A binder for this site on the DUF3263 domain-containing protein from Amnibacterium flavum has to cope with mixed chemistry. The surface is helical, with hydrophobic side chains lying among arginines and glutamates. Covering nonpolar groups is generally favorable, whereas taking water away from a charge is costly unless a suitable partner replaces it.

Target sequence: MEDMLPPEELSLLTFQDTHPQHRGAKEAAIRTRFGIGSARFYQRVHSLVRRPDVVAEYPQLAFRILRLEESAEHRREERSRMRRVA

Starting design, a 72-residue minibinder: SAEEDLERILRLVREAFRILYDLFERIKERAAERGGEGSEEAREVDEIADALDAIGAAALRLLRRERRRRRQ

Modelled complex:
Amino acid sequence: MEDMLPPEELSLLTFQDTHPQHRGAKEAAIRTRFGIGSARFYQRVHSLVRRPDVVAEYPQLAFRILRLEESAEHRREERSRMRRVA
Amino acid sequence: SAEEDLERILRLVREAFRILYDLFERIKERAAERGGEGSEEAREVDEIADALDAIGAAALRLLRRERRRRRQ
């Protein structure tokens, strides 16, 4: 039998891919759509894009989310440095 | 056929993304060992990803055109 990603887990990845920025509206949407808080959402997304079977099946999606996580972390670090220097 | 060739190109793009994922992970590991130095290499990986996206998009557009033609 195929090891297909369950629809709920694919929905987590698709939602992150189409809503990359974290805003208050996104947090509410995550709770409404998935029944979890944003912290758990990001934890699940983070784990999913690092599973070998997910990367094999959805490499482009996994790569985009991986880069989004790295870019978001970089932007937070830059903003913190800019505020301290000012 | 053109359809078969285009489907093959799209499969190659997917495989290229699998390789790119592994490459990016190695770059991150190297950057962590050097105290975070590696943002230029990550940018270059992004350029490869953008090129692959463009190839995939063009191949997909032509594939859709071929599929419409054959249905007529």

All structures and binding effects described here are computed, and none is measured. The binder meets the target with two helices. Each mutant changes binder residues in the best design so far, called the baseline, and is compared with that design.

R18→L, on the binder's first helix, underperforms in silico. The arginine rests against target A56 and P59 and donates a hydrogen bond to the A56 backbone. Leucine offers a nonpolar surface but no side-chain donor, and the mutant cannot be placed reliably on the target. The missing hydrogen bond is one plausible cause, and the shorter reach is another.

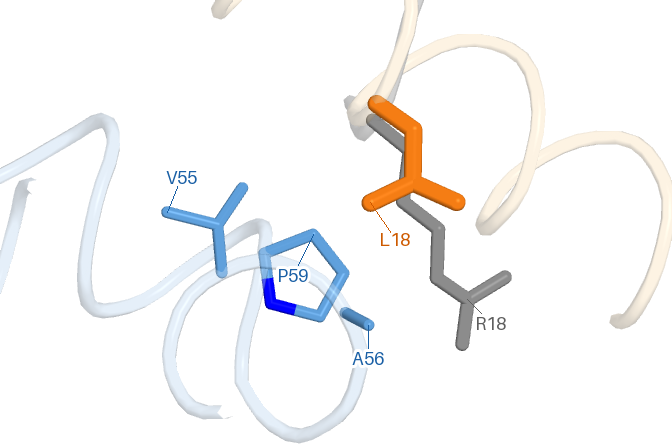
R18→L is shown with the old side chain in gray, the new one in orange, and target V55, A56 and P59 in blue. Each close-up shows one of several predicted models, with close polar atoms joined by dashes; some don't hold up in repeat predictions, and the text doesn't count them.

The double change R14→W/F17→L is predicted to impair binding. Binder R14 only grazes target E57 and P59, while binder F17 lies against target P59, Q60 and F63. The mutant adds a bulky ring at one position and removes a ring at the next turn of the helix. It yields no dependable structure of the complex, and either change could be responsible.

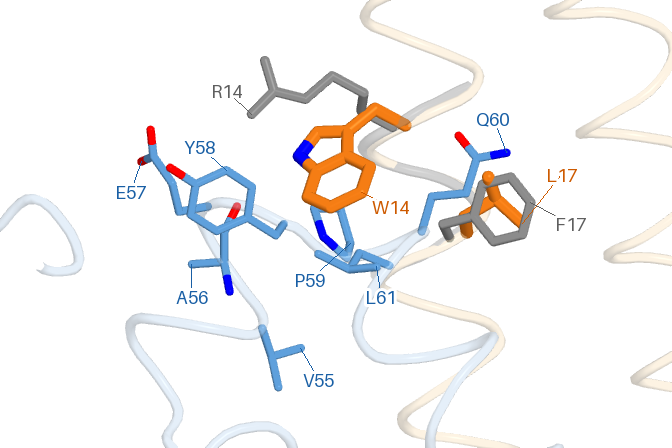
The R14→W/F17→L mutant is laid onto the earlier design's pose, beside the target stretch from V55 to L61.

With R18→E, the modelled interaction gets weaker. Glutamate cannot replace arginine as a donor to the backbone of target A56, and it may bring a negative charge close to carbonyl oxygens and target E57. This is an inference from the baseline, since the mutant's own placement is uncertain.

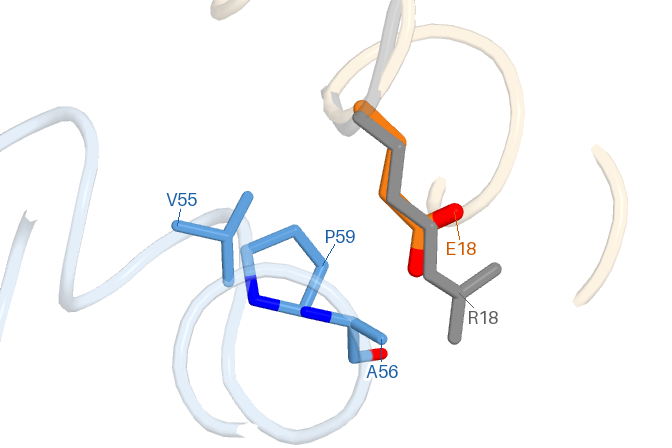
R18→E is overlaid on the earlier design's pose, with target V55, A56 and P59.

L20→F/F24→W is disfavored by the calculation. Binder L20 and F24 both touch target F63, and F24 also reaches target L66, R67 and E70. Both replacements are hydrophobic but larger, and no clear binding arrangement emerges. Crowding around target F63 could explain this, although the pair does not reveal which enlargement matters.

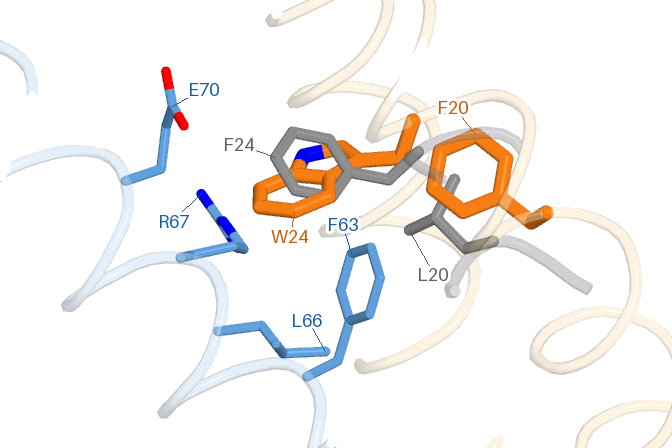
L20→F/F24→W appears with target F63, L66, R67 and E70.

E25→I outperforms the starting design in silico and becomes the baseline. The glutamate makes only glancing contact with target L66, whereas isoleucine settles against it. A carboxylate is a poor neighbor for leucine, so the gain probably comes from extending the binder's nonpolar face to match the target's.

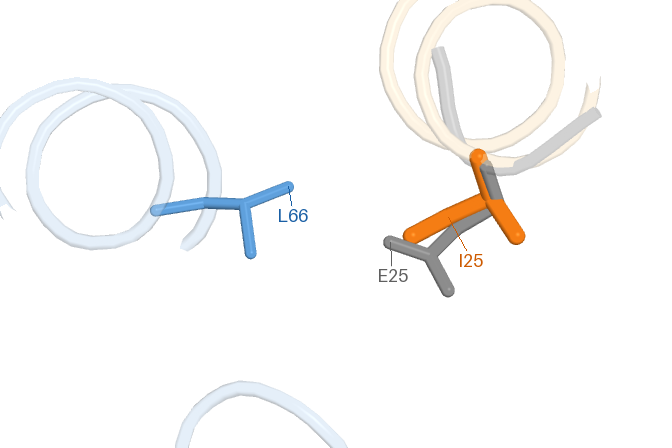
E25→I is drawn next to target L66.

On this new baseline, L20→G is predicted to impair binding. Glycine removes the side chain that touches target F63, and the complex is no longer modelled with confidence. Lost packing may be the reason, but glycine also makes a helix more flexible, and the two effects cannot be separated here.

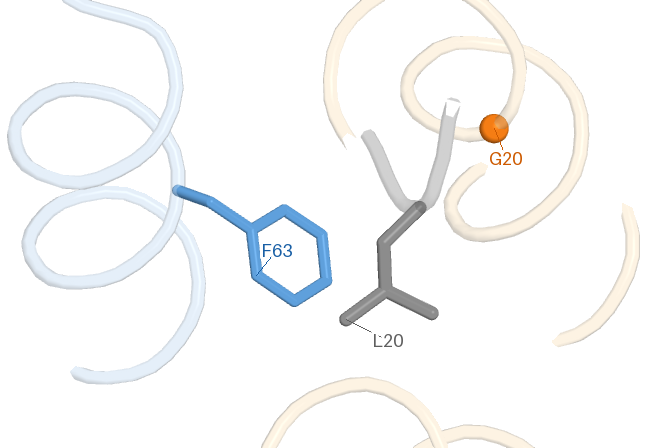
L20→G is seen beside target F63.

R14→Q/R18→F underperforms in silico by a wide margin. In the baseline, both binder arginines lean on target P59, and R18 retains its contact and backbone hydrogen bond with target A56. Glutamine is shorter than arginine, and a phenyl ring cannot supply that bond. With no trustworthy placement of the mutant, disruption around the proline remains a reasonable guess.

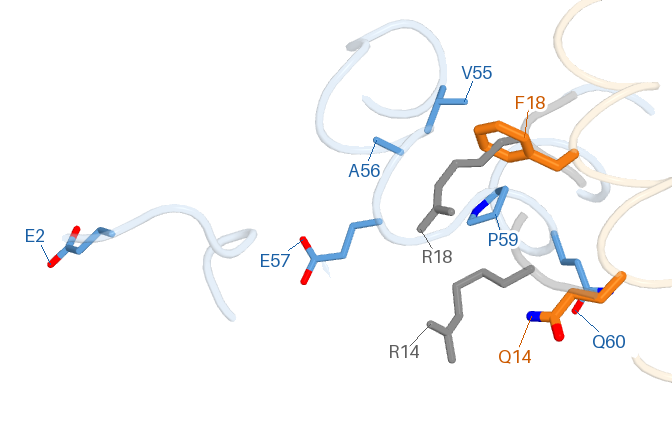
R14→Q/R18→F is shown with target residues including V55, A56, E57 and P59.

The calculation disfavors F17→Y/K28→N. The first change adds a hydroxyl to a ring lying against target P59, Q60 and F63. The second removes the positive charge that pairs with target E70, although that same charge also sits near target R50, which should repel it. The mutant has no well-defined position on the target, so an awkward hydroxyl and a lost salt bridge are both possible explanations.

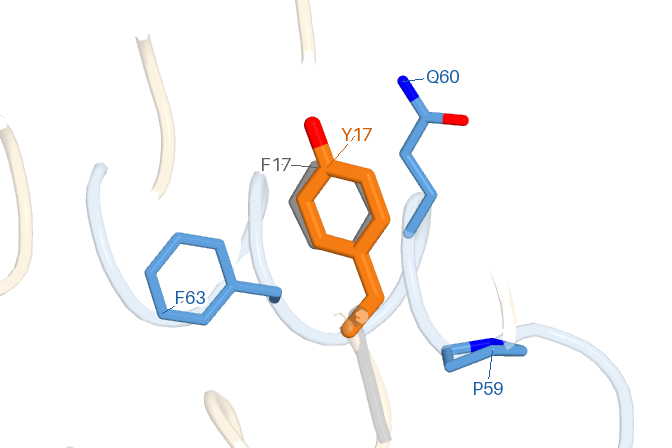
The F17→Y change is drawn with target P59, Q60 and F63.

G56→S, on the binder's second helix, leaves predicted binding about the same and is not carried forward. Glycine has no consistent contact with the target, and serine merely brushes target Q60. The position seems too peripheral for such a small addition to matter.

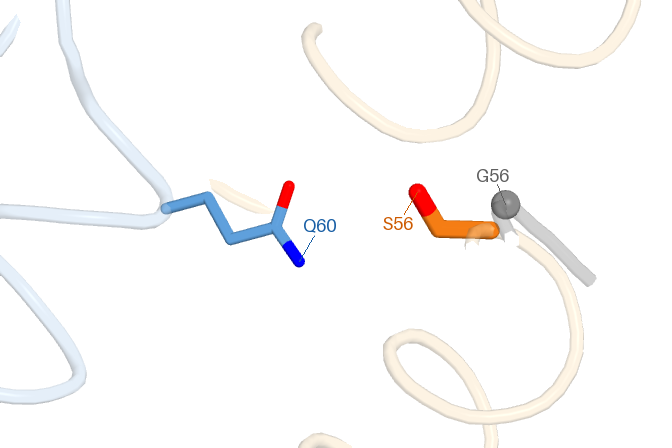
G56→S appears alongside target Q60.

The modelled interaction gets weaker with R18→V. Valine is short, branches close to the backbone and cannot form arginine's hydrogen bond to target A56. Its contacts are unresolved. Since leucine, glutamate and valine all fall short as single changes, this arrangement appears to benefit from arginine's combination of length and a hydrogen-bonding tip.

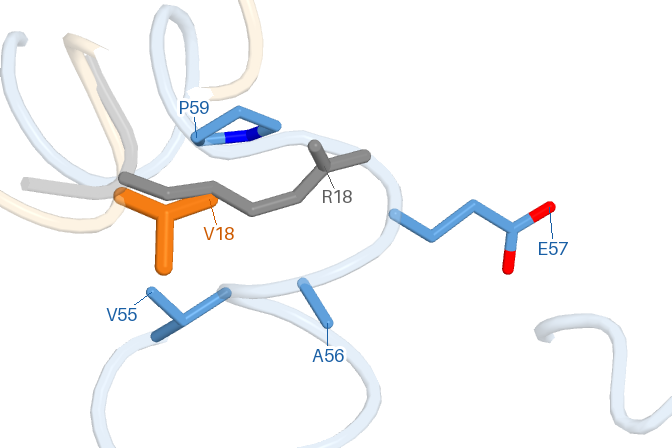
R18→V is shown near target V55, A56, E57 and P59.

S39→R/D53→N makes no appreciable difference in silico, so the baseline stays. Neither serine nor arginine at binder position 39 engages the target consistently. At binder position 53, asparagine keeps the hydrogen bond that aspartate makes to target Q60. An amide can do this job as well as a carboxylate, which suggests that the charge contributes little in this setting.

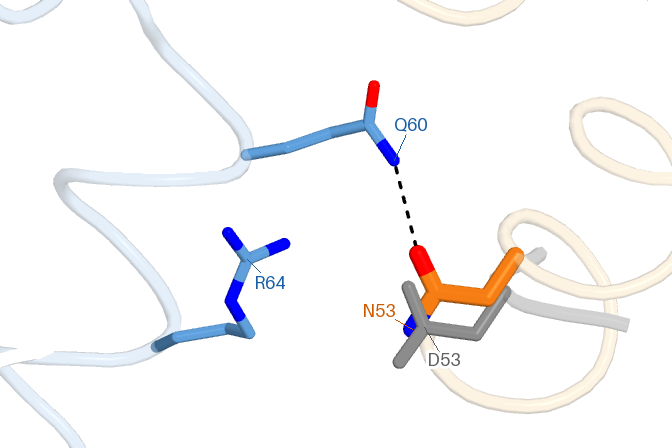
The D53→N change is seen with target Q60 and R64.

R14→P/R18→N is strongly disfavored by the calculation. It replaces both binder arginines that touch target P59, including the one bonded to the backbone of target A56, and no reliable complex results. Asparagine has much less reach than arginine. Proline lacks the backbone NH that a helix needs, so distortion of the first helix may add to the loss.

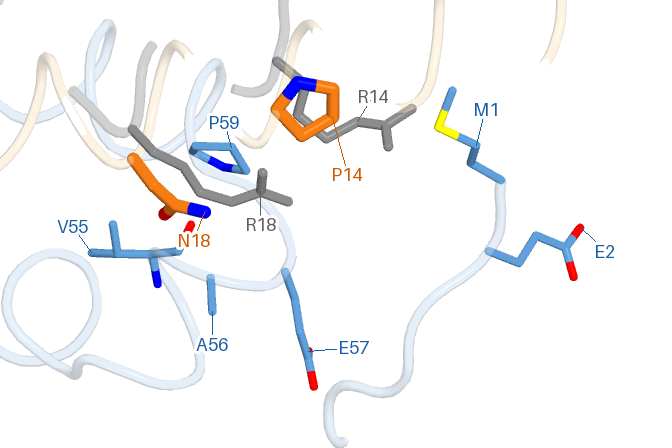
R14→P/R18→N is drawn with target residues including V55, A56, E57 and P59.

For D46→N, the modelled interaction is essentially unchanged, and the aspartate is retained. Binder D46 lies against target R67 and forms a salt bridge with it. Asparagine keeps the contact and substitutes a hydrogen bond. An ion pair carries a cost in lost hydration, which may be why a neutral partner does about equally well.

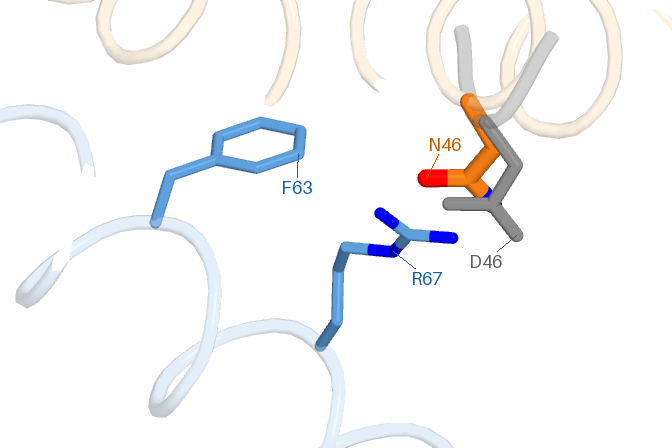
D46→N appears with target F63 and R67.

F17→S/A49→G is predicted to improve binding, and both changes enter the baseline. Binder S17 still touches target P59 and Q60 but gives up the phenylalanine's contact with target F63. Binder A49 also packs against that ring, whereas G49 only skims target F63 and R67.

The effects spread beyond the changed positions. Binder R18 shifts its packing from target A56 to V55. Binder D53 loses its hydrogen bond to target Q60, comes against target R64 and gains a salt bridge with target R67. Removing bulk apparently lets the helices settle differently, with better charge pairing, though neither change can be credited alone.

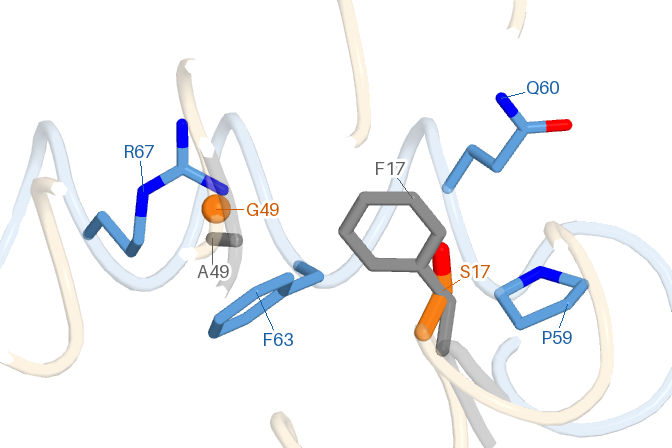
F17→S/A49→G is shown with target P59, Q60, F63 and R67.

D46→S is favored by the calculation and is carried forward. Serine remains in contact with target R67 without the salt bridge, and binder F24 loses its own contact with that arginine. These losses do not explain the gain. Since asparagine is also tolerated here on the earlier baseline, the charge seems dispensable, and a smaller residue may fit better now that binder D53 pairs with target R67.

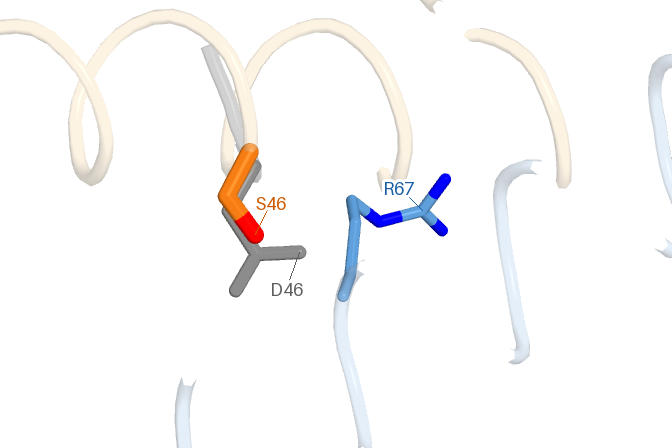
D46→S is drawn beside target R67.

With D53→N on this baseline, the modelled interaction gets much weaker. The aspartate now forms salt bridges with target R64 and R67. Asparagine still lies against R64 but loses the ion pairs, which points to charge as the important property. Compare the same change in S39→R/D53→N, where binder position 53 only hydrogen-bonds to target Q60. The cost of a substitution depends on the residue's current partners.

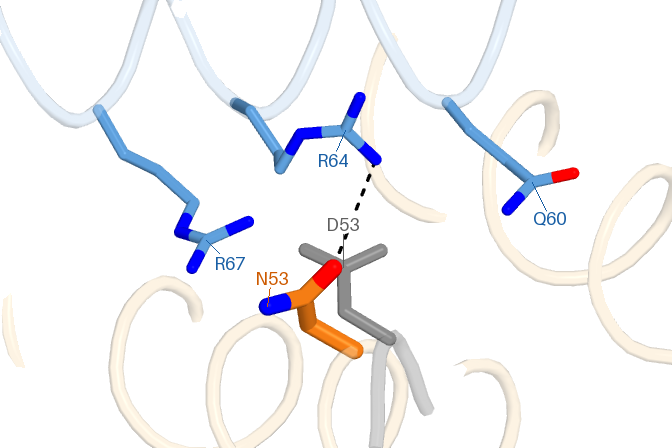
D53→N is seen among target Q60, R64 and R67.

R18→L/Y21→K is predicted to impair binding severely. Leucine preserves the arginine's contacts with target V55 and P59. Lysine still touches target V55, F63 and L66, but lacks the tyrosine's contact with target A62 and its hydrogen bond to the backbone of target V49. Binder I25 also loses target L66, while binder F24 regains target R67. The contacts implicate the missing tyrosine, but R18→L alone is disfavored in the starting design and may contribute here too.

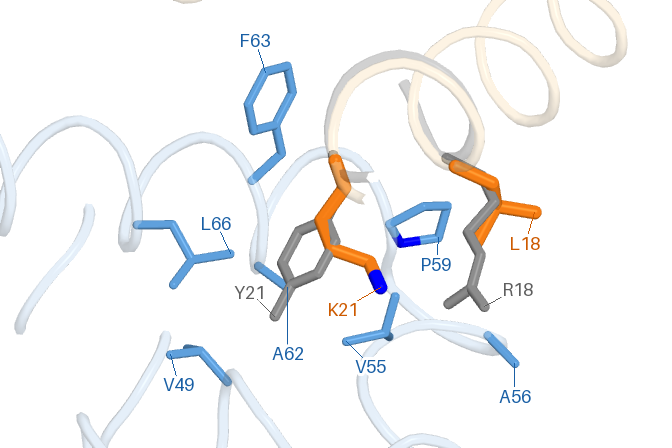
R18→L/Y21→K appears with target residues including V49, V55, P59, A62, F63 and L66.

V45→Y/G49→E greatly underperforms in silico. In the baseline, both binder residues lightly touch target F63, and G49 also grazes target R67. The mutant cannot be positioned with any certainty. Glutamate might seem a natural partner for the arginine, but larger side chains probably overfill this space. Light contact need not mean that there is room to spare.

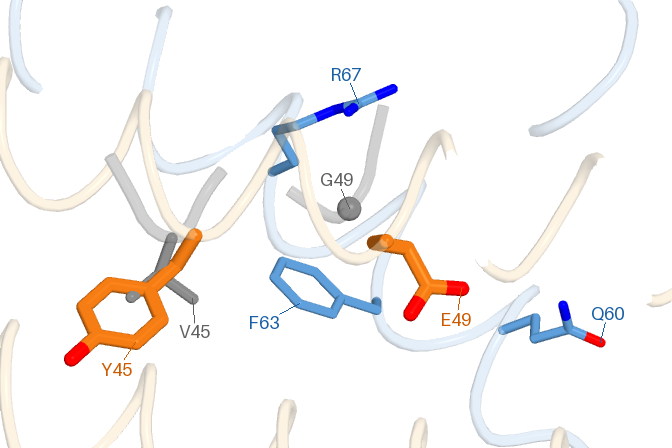
V45→Y/G49→E is shown with target Q60, F63 and R67.

S39→R/A42→L outperforms the baseline in silico, and both changes are kept. Neither original residue has a lasting contact with the target. Now binder R39 forms salt bridges with target E70, E73 and E77, and binder L42 rests against E70. Binder K28 stops packing against target E70 but keeps that salt bridge and gains another with target E73, while binder F24 recovers its contact with target R67.

Positive charge suits this acidic stretch, and leucine can cover the nonpolar stem of a glutamate. Yet R39 finds no steady partner in the earlier S39→R/D53→N mutant, so its engagement may depend on L42, on the intervening changes, or on both.

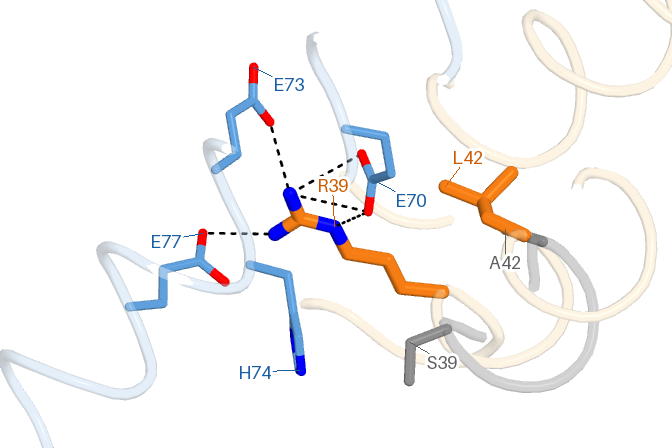
S39→R/A42→L is drawn with target E70, E73, H74 and E77.

The best design overall carries F17→S/E25→I/S39→R/A42→L/D46→S/A49→G. It far outperforms the starting design in silico, and its interface is predicted with confidence.

Final sequence: SAEEDLERILRLVREASRILYDLFIRIKERAAERGGEGREELREVSEIGDALDAIGAAALRLLRRERRRRRQ

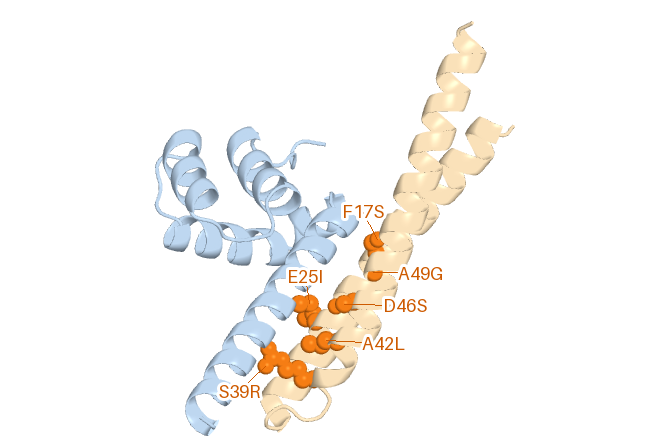
The whole final complex is shown with the target in pale blue, the binder in pale orange, and the side chains that differ from the start as orange spheres.

For this target, the predictions favor a nonpolar center bordered by matched charges. On the binder's first helix, L20, Y21, F24 and I25 cover the patch around target F63 and L66, with Y21 also hydrogen-bonding to the backbone of target V49. Binder R14 and R18 lay their long side chains against target P59, and R14 bonds to the backbone of target E57. No mutant that replaces either arginine is favored.

The charged regions call for opposite partners. Target R64 and R67 are met by acidic binder residues, with D53 pairing with both and D50, which is not tested, pairing with R67. Target E70, E73 and E77 are met by the basic binder residues K28 and R39, with nonpolar L42 alongside. Small side chains are favored at binder positions 17 and 49, taken together, and at position 46.

The calculations argue against neutralizing binder D53 once it pairs with the arginines, shortening R18, or putting glycine at position 20. On the less direct evidence of paired changes, they also discourage replacing binder Y21 with lysine, placing proline in the first helix, and adding bulk around target F63, where a close fit appears to matter more than side-chain size.